Target, a histidine phosphatase family protein from Yimella: MTTDRTLILIRHAKAEPHGSTTDHERCLTERGVLDARAVGEWLREKSLSPDFVWCSTSTRTRETWAAIVEASGVGPIVDHEQRIYDASPRTLLEVLRETPENAHCVALVGHAPGVPAIAAALTEANAAVDFVDHFATSAVAVLRIEGEWADLAPGATELAQVFVGRG

Starting binder: GTEKEIKEKASKEVKELLKKMIKEETNKKGKKLLKELLKEFKESQSEIVHQKVMTKLNVFDFLNGGKHADRIISLYGVLFDT

This is the structural model for those sequences.
Amino acid sequence: MTTDRTLILIRHAKAEPHGSTTDHERCLTERGVLDARAVGEWLREKSLSPDFVWCSTSTRTRETWAAIVEASGVGPIVDHEQRIYDASPRTLLEVLRETPENAHCVALVGHAPGVPAIAAALTEANAAVDFVDHFATSAVAVLRIEGEWADLAPGATELAQVFVGRG
Amino acid sequence: GTEKEIKEKASKEVKELLKKMIKEETNKKGKKLLKELLKEFKESQSEIVHQKVMTKLNVFDFLNGGKHADRIISLYGVLFDT
Repeated sequence: MTTDRTLILIRHAKAEPHGSTTDHERCLTERGVLDARAVGEWLREKSLSPDFVWCSTSTRTRETWAAIVEASGVGPIVDHEQRIYDASPRTLLEVLRETPENAHCVALVGHAPGVPAIAAALTEANAAVDFVDHFATSAVAVLRIEGEWADLAPGATELAQVFVGRG
Repeated sequence: GTEKEIKEKASKEVKELLKKMIKEETNKKGKKLLKELLKEFKESQSEIVHQKVMTKLNVFDFLNGGKHADRIISLYGVLFDT
């Protein structure tokens, strides 16, 4: 009866357009940093404090989480997981199922279209969830899970809250 | 410039992918859903509507084995920011 868990899905904040860097190394814009800070402030306000974080290896996701930590004041252990970079929803589910079972509030910082797709699939496999279909940069979906991470499956969560960081 | 032409080409490819998936689909409810997505994509020029269609298509593909996952991700990245 104490198996309730929280999953916080975050799409990275606004990044610089393609240019002289590789896509993997694109940095956040100044706008993106402000928006990511707004996410951090919101997490603090809602008392959403991750105890474990999955973060894509890309620069823009790492910078998004850094700005969130700066604003929220909470910096748990972060796993920088390469599989999240340009991941399909199937790959994201595999990663999420590997979450340590003693973690109760987990954030995943990733990319579209994988993050929107896994958010939609986890909440309602057959339902159109309008907000997750357009998952803006710095958007956040908070999902409630009543089971083990290893058993996470489509349709197995409840959508609790949504937010879009704009600083 | 060439960015506009690249995105227009990608939009055509999304429509072609949807048509291909419609032909492949044998489940009546699934085929109807895909036809509705194609209709929405064709009838709107809204980037938001197109992103929503692509998300729904990605979910549909995922739930049906993920055969087109790489193509969907690639087309999404051309049309929008990932």

All structures and changes in binding described here are computed, not measured.

## Trial 1

Problem: Does the binder edit F62Y weaken or strengthen the predicted association with the target?

Solution: It weakens it greatly, so the starting design remains the incumbent. On binder helix 3, F62 nestles against target P89, R90, I118, A121 and P154. Tyrosine loses I118, and its hydroxyl probably suits this largely nonpolar pocket poorly.

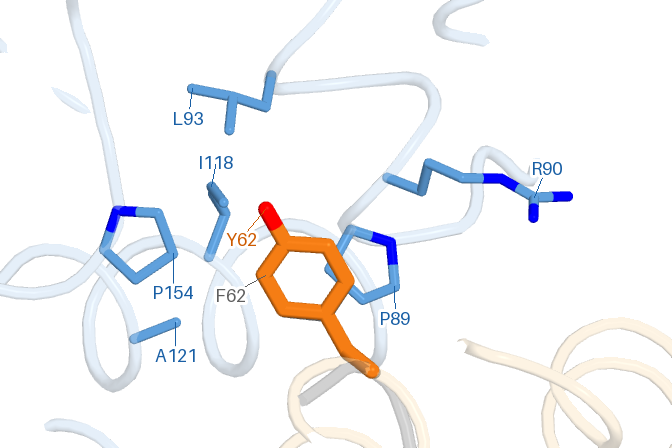
F62Y beside target P89, R90, I118, A121 and P154, with the old side chain gray, the new one orange and target residues blue. Here and below, any dashes link polar atoms that lie close in one sampled model; some don't hold up in repeat predictions, and the text doesn't count them.

## Trial 2

Problem: Is Q51I expected to improve, impair or maintain binding?

Solution: It likely maintains it, and the incumbent stays. Q51, on binder helix 3, hydrogen-bonds to target H134, while isoleucine makes no lasting contact. That bond appears dispensable.

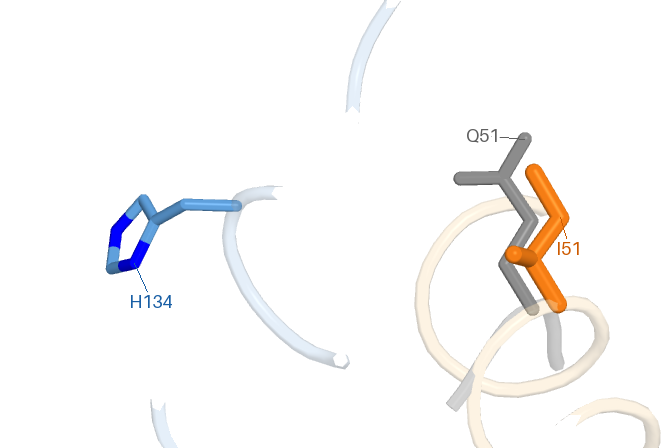
Q51I beside target H134.

## Trial 3

Problem: What is D81Y likely to do to binding?

Solution: Diminish it, the prediction says, so the edit is dropped. In the binder's tail, D81 forms a salt bridge with target R26 and a backbone hydrogen bond to target R11. Tyrosine trades these for contact with target H18, and binder T82 loses its bonds to target R60 and A112. The negative charge probably helps anchor the tail among these arginines.

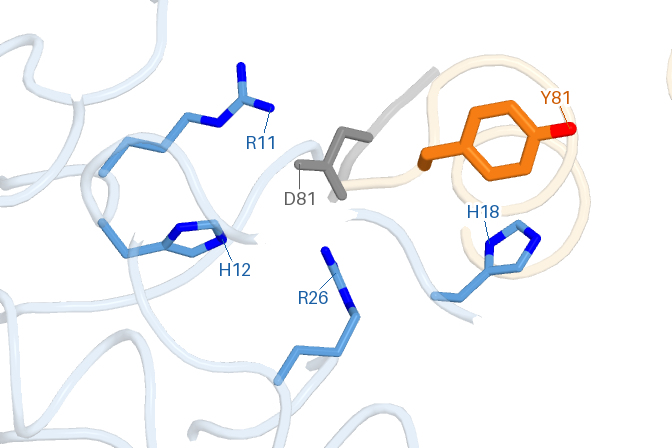
D81Y with target R11, H12, H18 and R26.

## Trial 4

Problem: Do I48R, K52F and L63V together raise, lower or preserve predicted binding?

Solution: They lower it, and none is kept. Along binder helix 3, R48 only grazes target H134, where isoleucine rested. F52 still meets target D133 but gives up H134 and the salt bridge to D130, and the shorter V63 leaves target P154. Any of these losses could contribute.

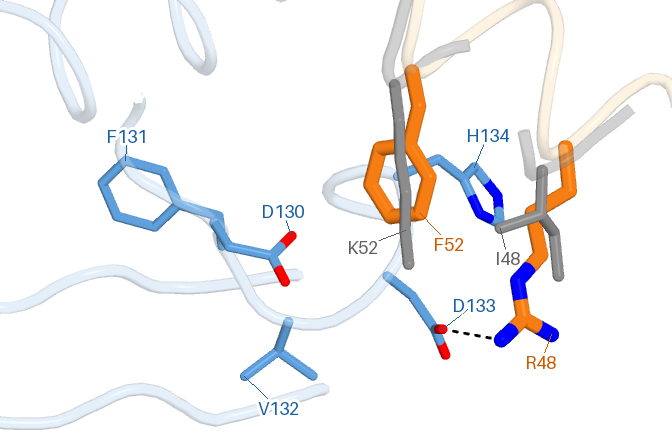
K52F and I48R near target D130, D133 and H134.

## Trial 5

Problem: Does T55I weaken or strengthen the modelled association?

Solution: It strengthens it, and the variant becomes the incumbent. On binder helix 3, T55 touches target P116 and D133 and hydrogen-bonds to the D133 backbone. Isoleucine keeps P116 and exchanges D133 for H134, suggesting that nonpolar packing against these rings outweighs the bond. Binder T82 also gains hydrogen bonds to target R11 and D86.

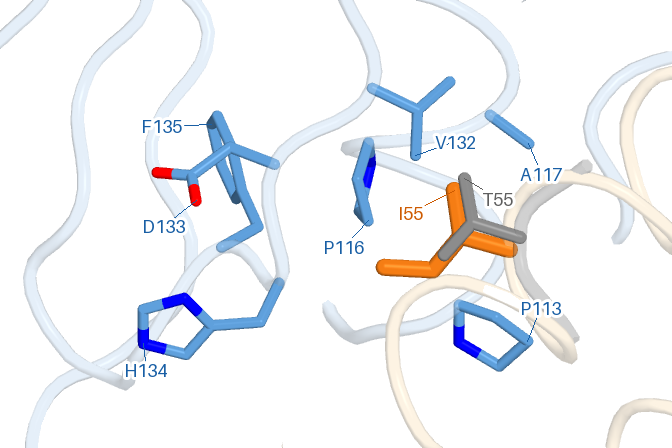
T55I among target P116, D133 and H134.

## Trial 6

Problem: Is I72V expected to improve, impair or maintain binding?

Solution: It likely maintains it, and the incumbent stays. At this position on binder helix 4, neither side chain holds a steady target contact. New contacts from binder V59 and L63 to target A127 and N126, respectively, bring no clear benefit.

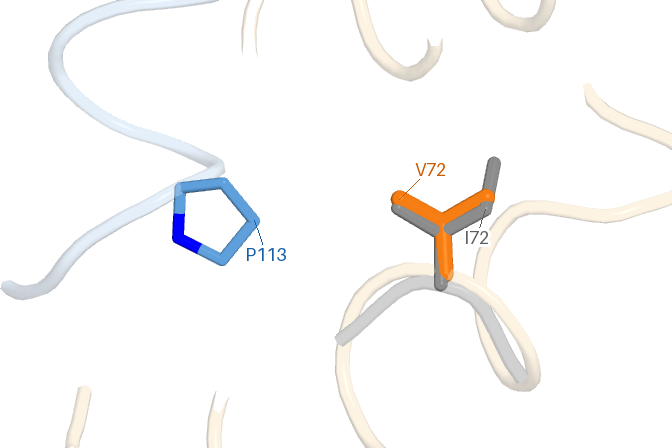
I72V near target P113.

## Trial 7

Problem: What are L33Y, F62W and T82S together likely to do to binding?

Solution: They are predicted to diminish it and are discarded. Position 33, on binder helix 2, stays clear of the target. W62 keeps the phenylalanine contacts and adds target L93, while S82 in the tail loses the bond to target D86. Tryptophan may crowd the pocket, but these edits cannot be judged separately.

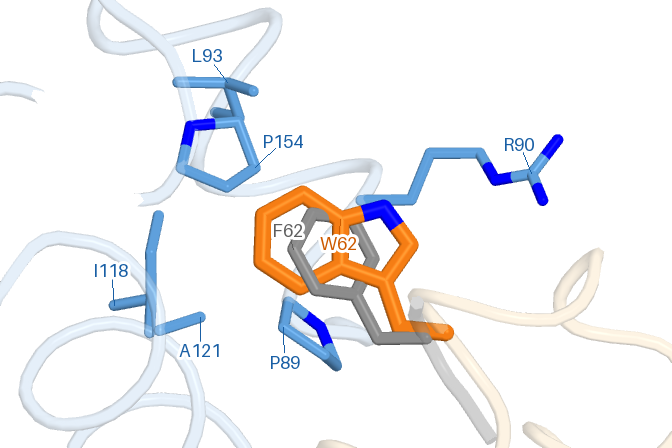
F62W with target P89, R90, L93, I118, A121 and P154.

## Trial 8

Problem: Do L63I, A69F and I72E together raise, lower or preserve predicted binding?

Solution: They lower it sharply, so the incumbent stands. I63 loses target P154. On binder helix 4, position 69 still only brushes target S88, and position 72 remains out of contact. The binder shifts, and its I48, N58 and Y76 lose target H134, A117 and A112, respectively. Added bulk or charge may disturb how the helices sit, though no single cause is established.

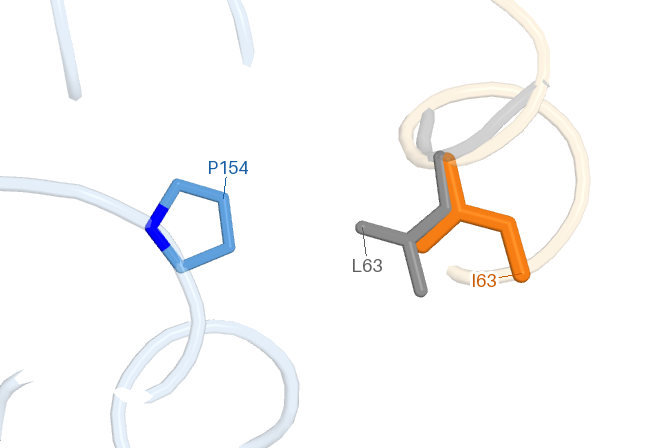
L63I beside target P154.

## Trial 9

Problem: Does F80Y weaken or strengthen the computed association?

Solution: It does neither appreciably and is not kept. Neither ring at this binder tail position engages the target steadily, which may explain why the hydroxyl is tolerated. A salt bridge appears between binder K52 and target D133, to little effect.

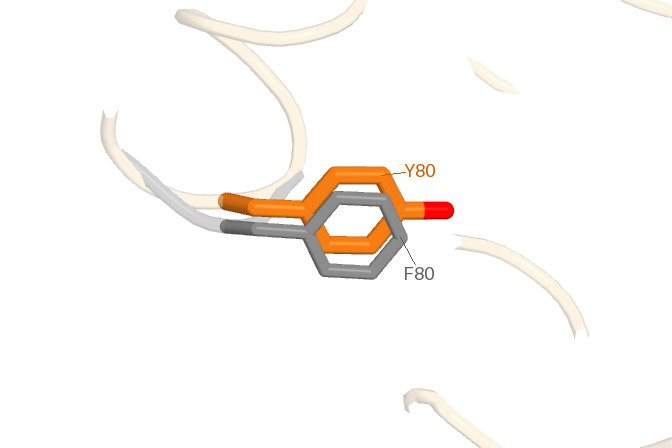
F80Y, with no target residue close enough to be drawn.

## Trial 10

Problem: Is I48A expected to improve, impair or maintain binding?

Solution: It likely maintains it, leaving the incumbent in place. Alanine still touches target H134, so the bulk of isoleucine seems unnecessary. Binder T82 loses its bond to target R11 at no evident cost.

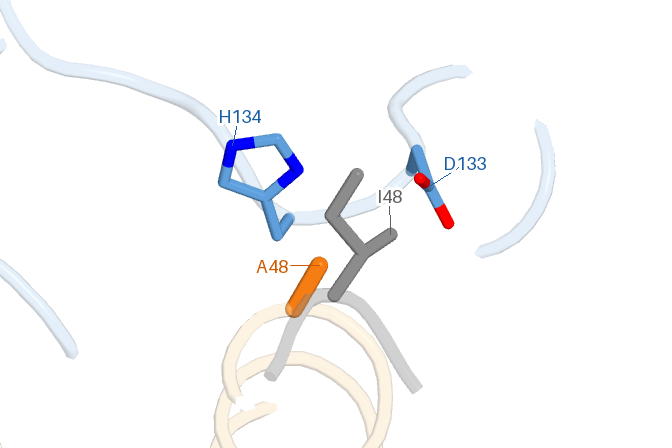
I48A near target D133 and H134.

## Trial 11

Problem: What are K42E, I48L and K56D together likely to do to binding?

Solution: Likely almost nothing, and none is carried forward. Position 42, on binder helix 2, has no steady target contact either way. On helix 3, L48 lets go of target H134 and D56 of target V129, suggesting that both contacts are secondary.

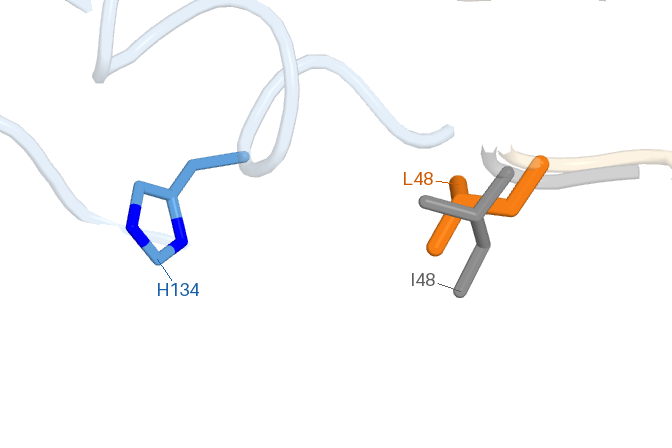
I48L beside target H134.

## Trial 12

Problem: Does Y76M raise, lower or preserve predicted binding?

Solution: It lowers it greatly and is dropped. Y76, on binder helix 4, lies against target A112 and P113. Methionine keeps only P113, and binder T82 loses its bonds to target R11, R60 and D86. The rigid ring may both cover this patch and position the tail.

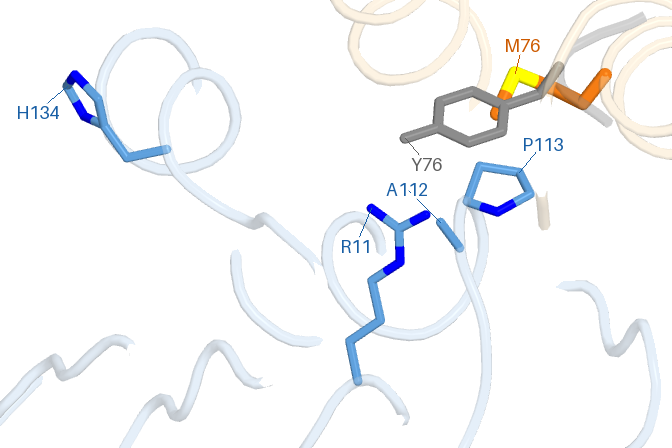
Y76M with target R11, A112, P113 and H134.

## Trial 13

Problem: Do Q51S, N58Y and I72M together weaken or strengthen the modelled association?

Solution: They weaken it greatly, so the incumbent stays. S51 leaves target H134, and M72 has no steady contact. On binder helix 3, Y58 meets target P89, P113 and A117, as asparagine does, while binder T82 loses target R11 and D86. Since positions 51 and 72 tolerate other edits, crowding by tyrosine is a plausible but unproven cause.

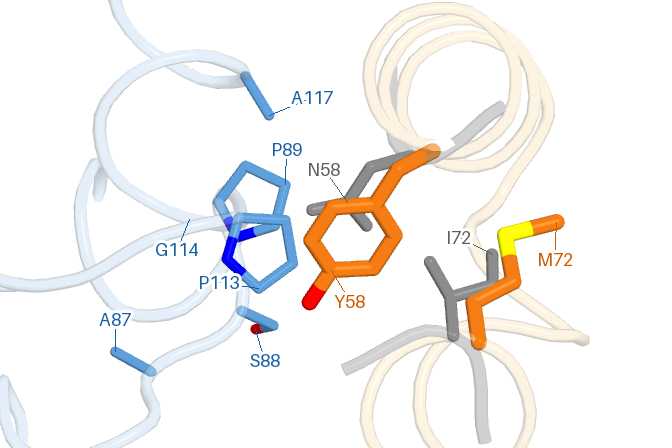
N58Y and I72M near target S88, P89, P113 and A117.

## Trial 14

Problem: Are G1M, K15I and N58L together expected to improve, impair or maintain binding?

Solution: They likely improve it, and all three enter the new incumbent. Position 1, at the binder's tip, and position 15, on helix 1, make no steady target contact. L58 keeps target P89, P113 and A117, a nonpolar patch that plausibly prefers leucine to a similarly sized amide, though the edit is not tested alone. Binder K52 gains a salt bridge to target D133, while binder T82 loses target R11 and D86.

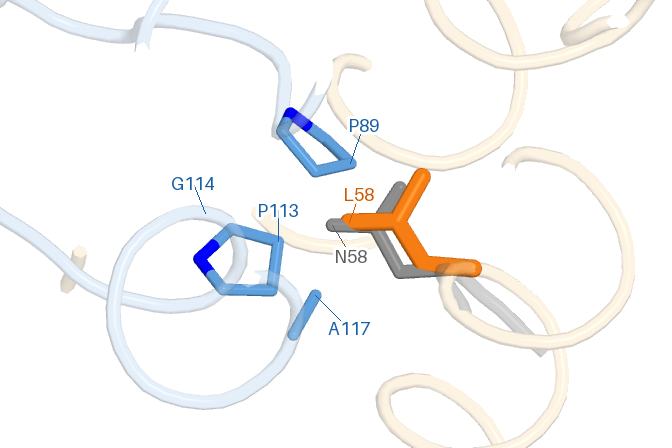
N58L against target P89, P113 and A117.

## Trial 15

Problem: What are I55A, L58W and F62L together likely to do to binding?

Solution: They are predicted to diminish it severely and are discarded. No reliable bound arrangement emerges, so the new contacts are unknown. Shrinking binder positions 55 and 62 while enlarging 58 probably spoils the fit of helix 3 against target P116, P89 and their neighbours.

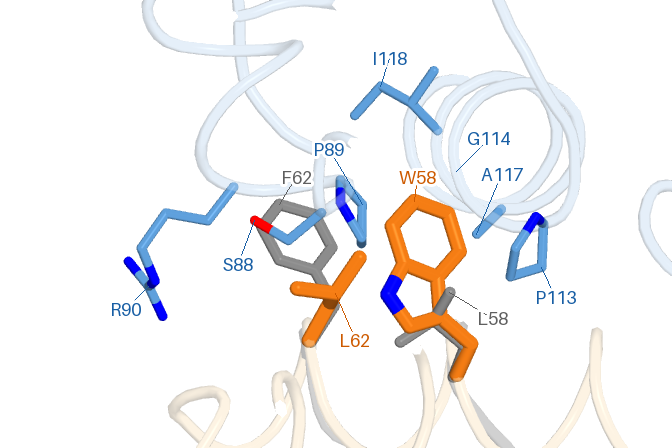
L58W and F62L laid onto the incumbent's pose, near target P89, R90, P113, A117 and I118.

## Trial 16

Problem: Do I48A, V59L and F62L together raise, lower or preserve predicted binding?

Solution: They lower it, and the incumbent stands. A48 loses target H134, and L59 moves from target A117 and V129 to A120 and A121. L62 keeps target P89 and R90 but misses I118, A121 and P154. With I48A neutral alone earlier, an underfilled pocket at 62 or extra bulk at 59 is the likelier cause.

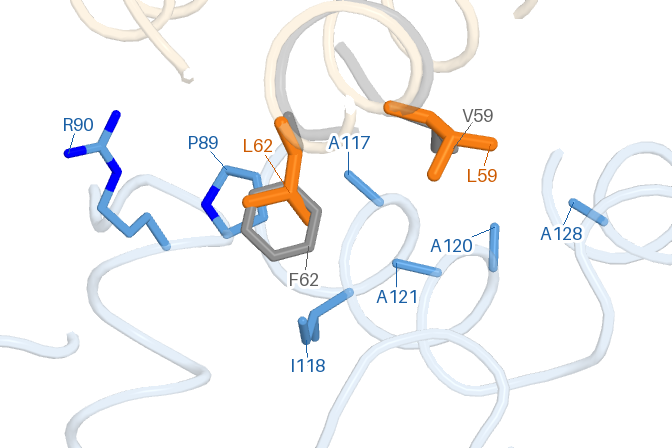
F62L and V59L with target P89, R90, A117, I118, A120 and A121.

## What the target wants

The best design comes from trial 14 and carries G1M, K15I, T55I and N58L. It is predicted to bind far better than the start, with a confidently modelled interface.

Final binder: MTEKEIKEKASKEVIELLKKMIKEETNKKGKKLLKELLKEFKESQSEIVHQKVMIKLLVFDFLNGGKHADRIISLYGVLFDT

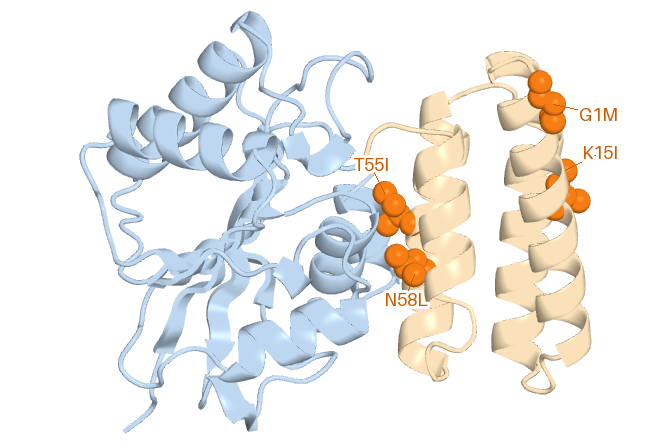
The final complex, with the target pale blue, the binder pale orange and side chains that differ from the start as orange spheres.

The predictions favor a closely fitted nonpolar face on binder helix 3: isoleucine at 55 against target P116 and H134, probably leucine at 58 against target P89, P113 and A117, and phenylalanine at 62 reaching target I118, A121 and P154. Binder V59 and L63 flank these and seem worth keeping, although they change only alongside other edits.

Beyond that helix, the predictions favor binder Y76 over target A112 and P113, and a polar tail, with binder D81 paired to target R26 and binder T82 bonded to target R60 and A112. Binder positions 48, 51, 72 and 80 tolerate some substitutions. They argue against a hydroxyl on the ring at 62, methionine at 76 and trading the charge at 81 for a bulky ring, and more tentatively against large aromatics at 58 or resizing the side chain at 62.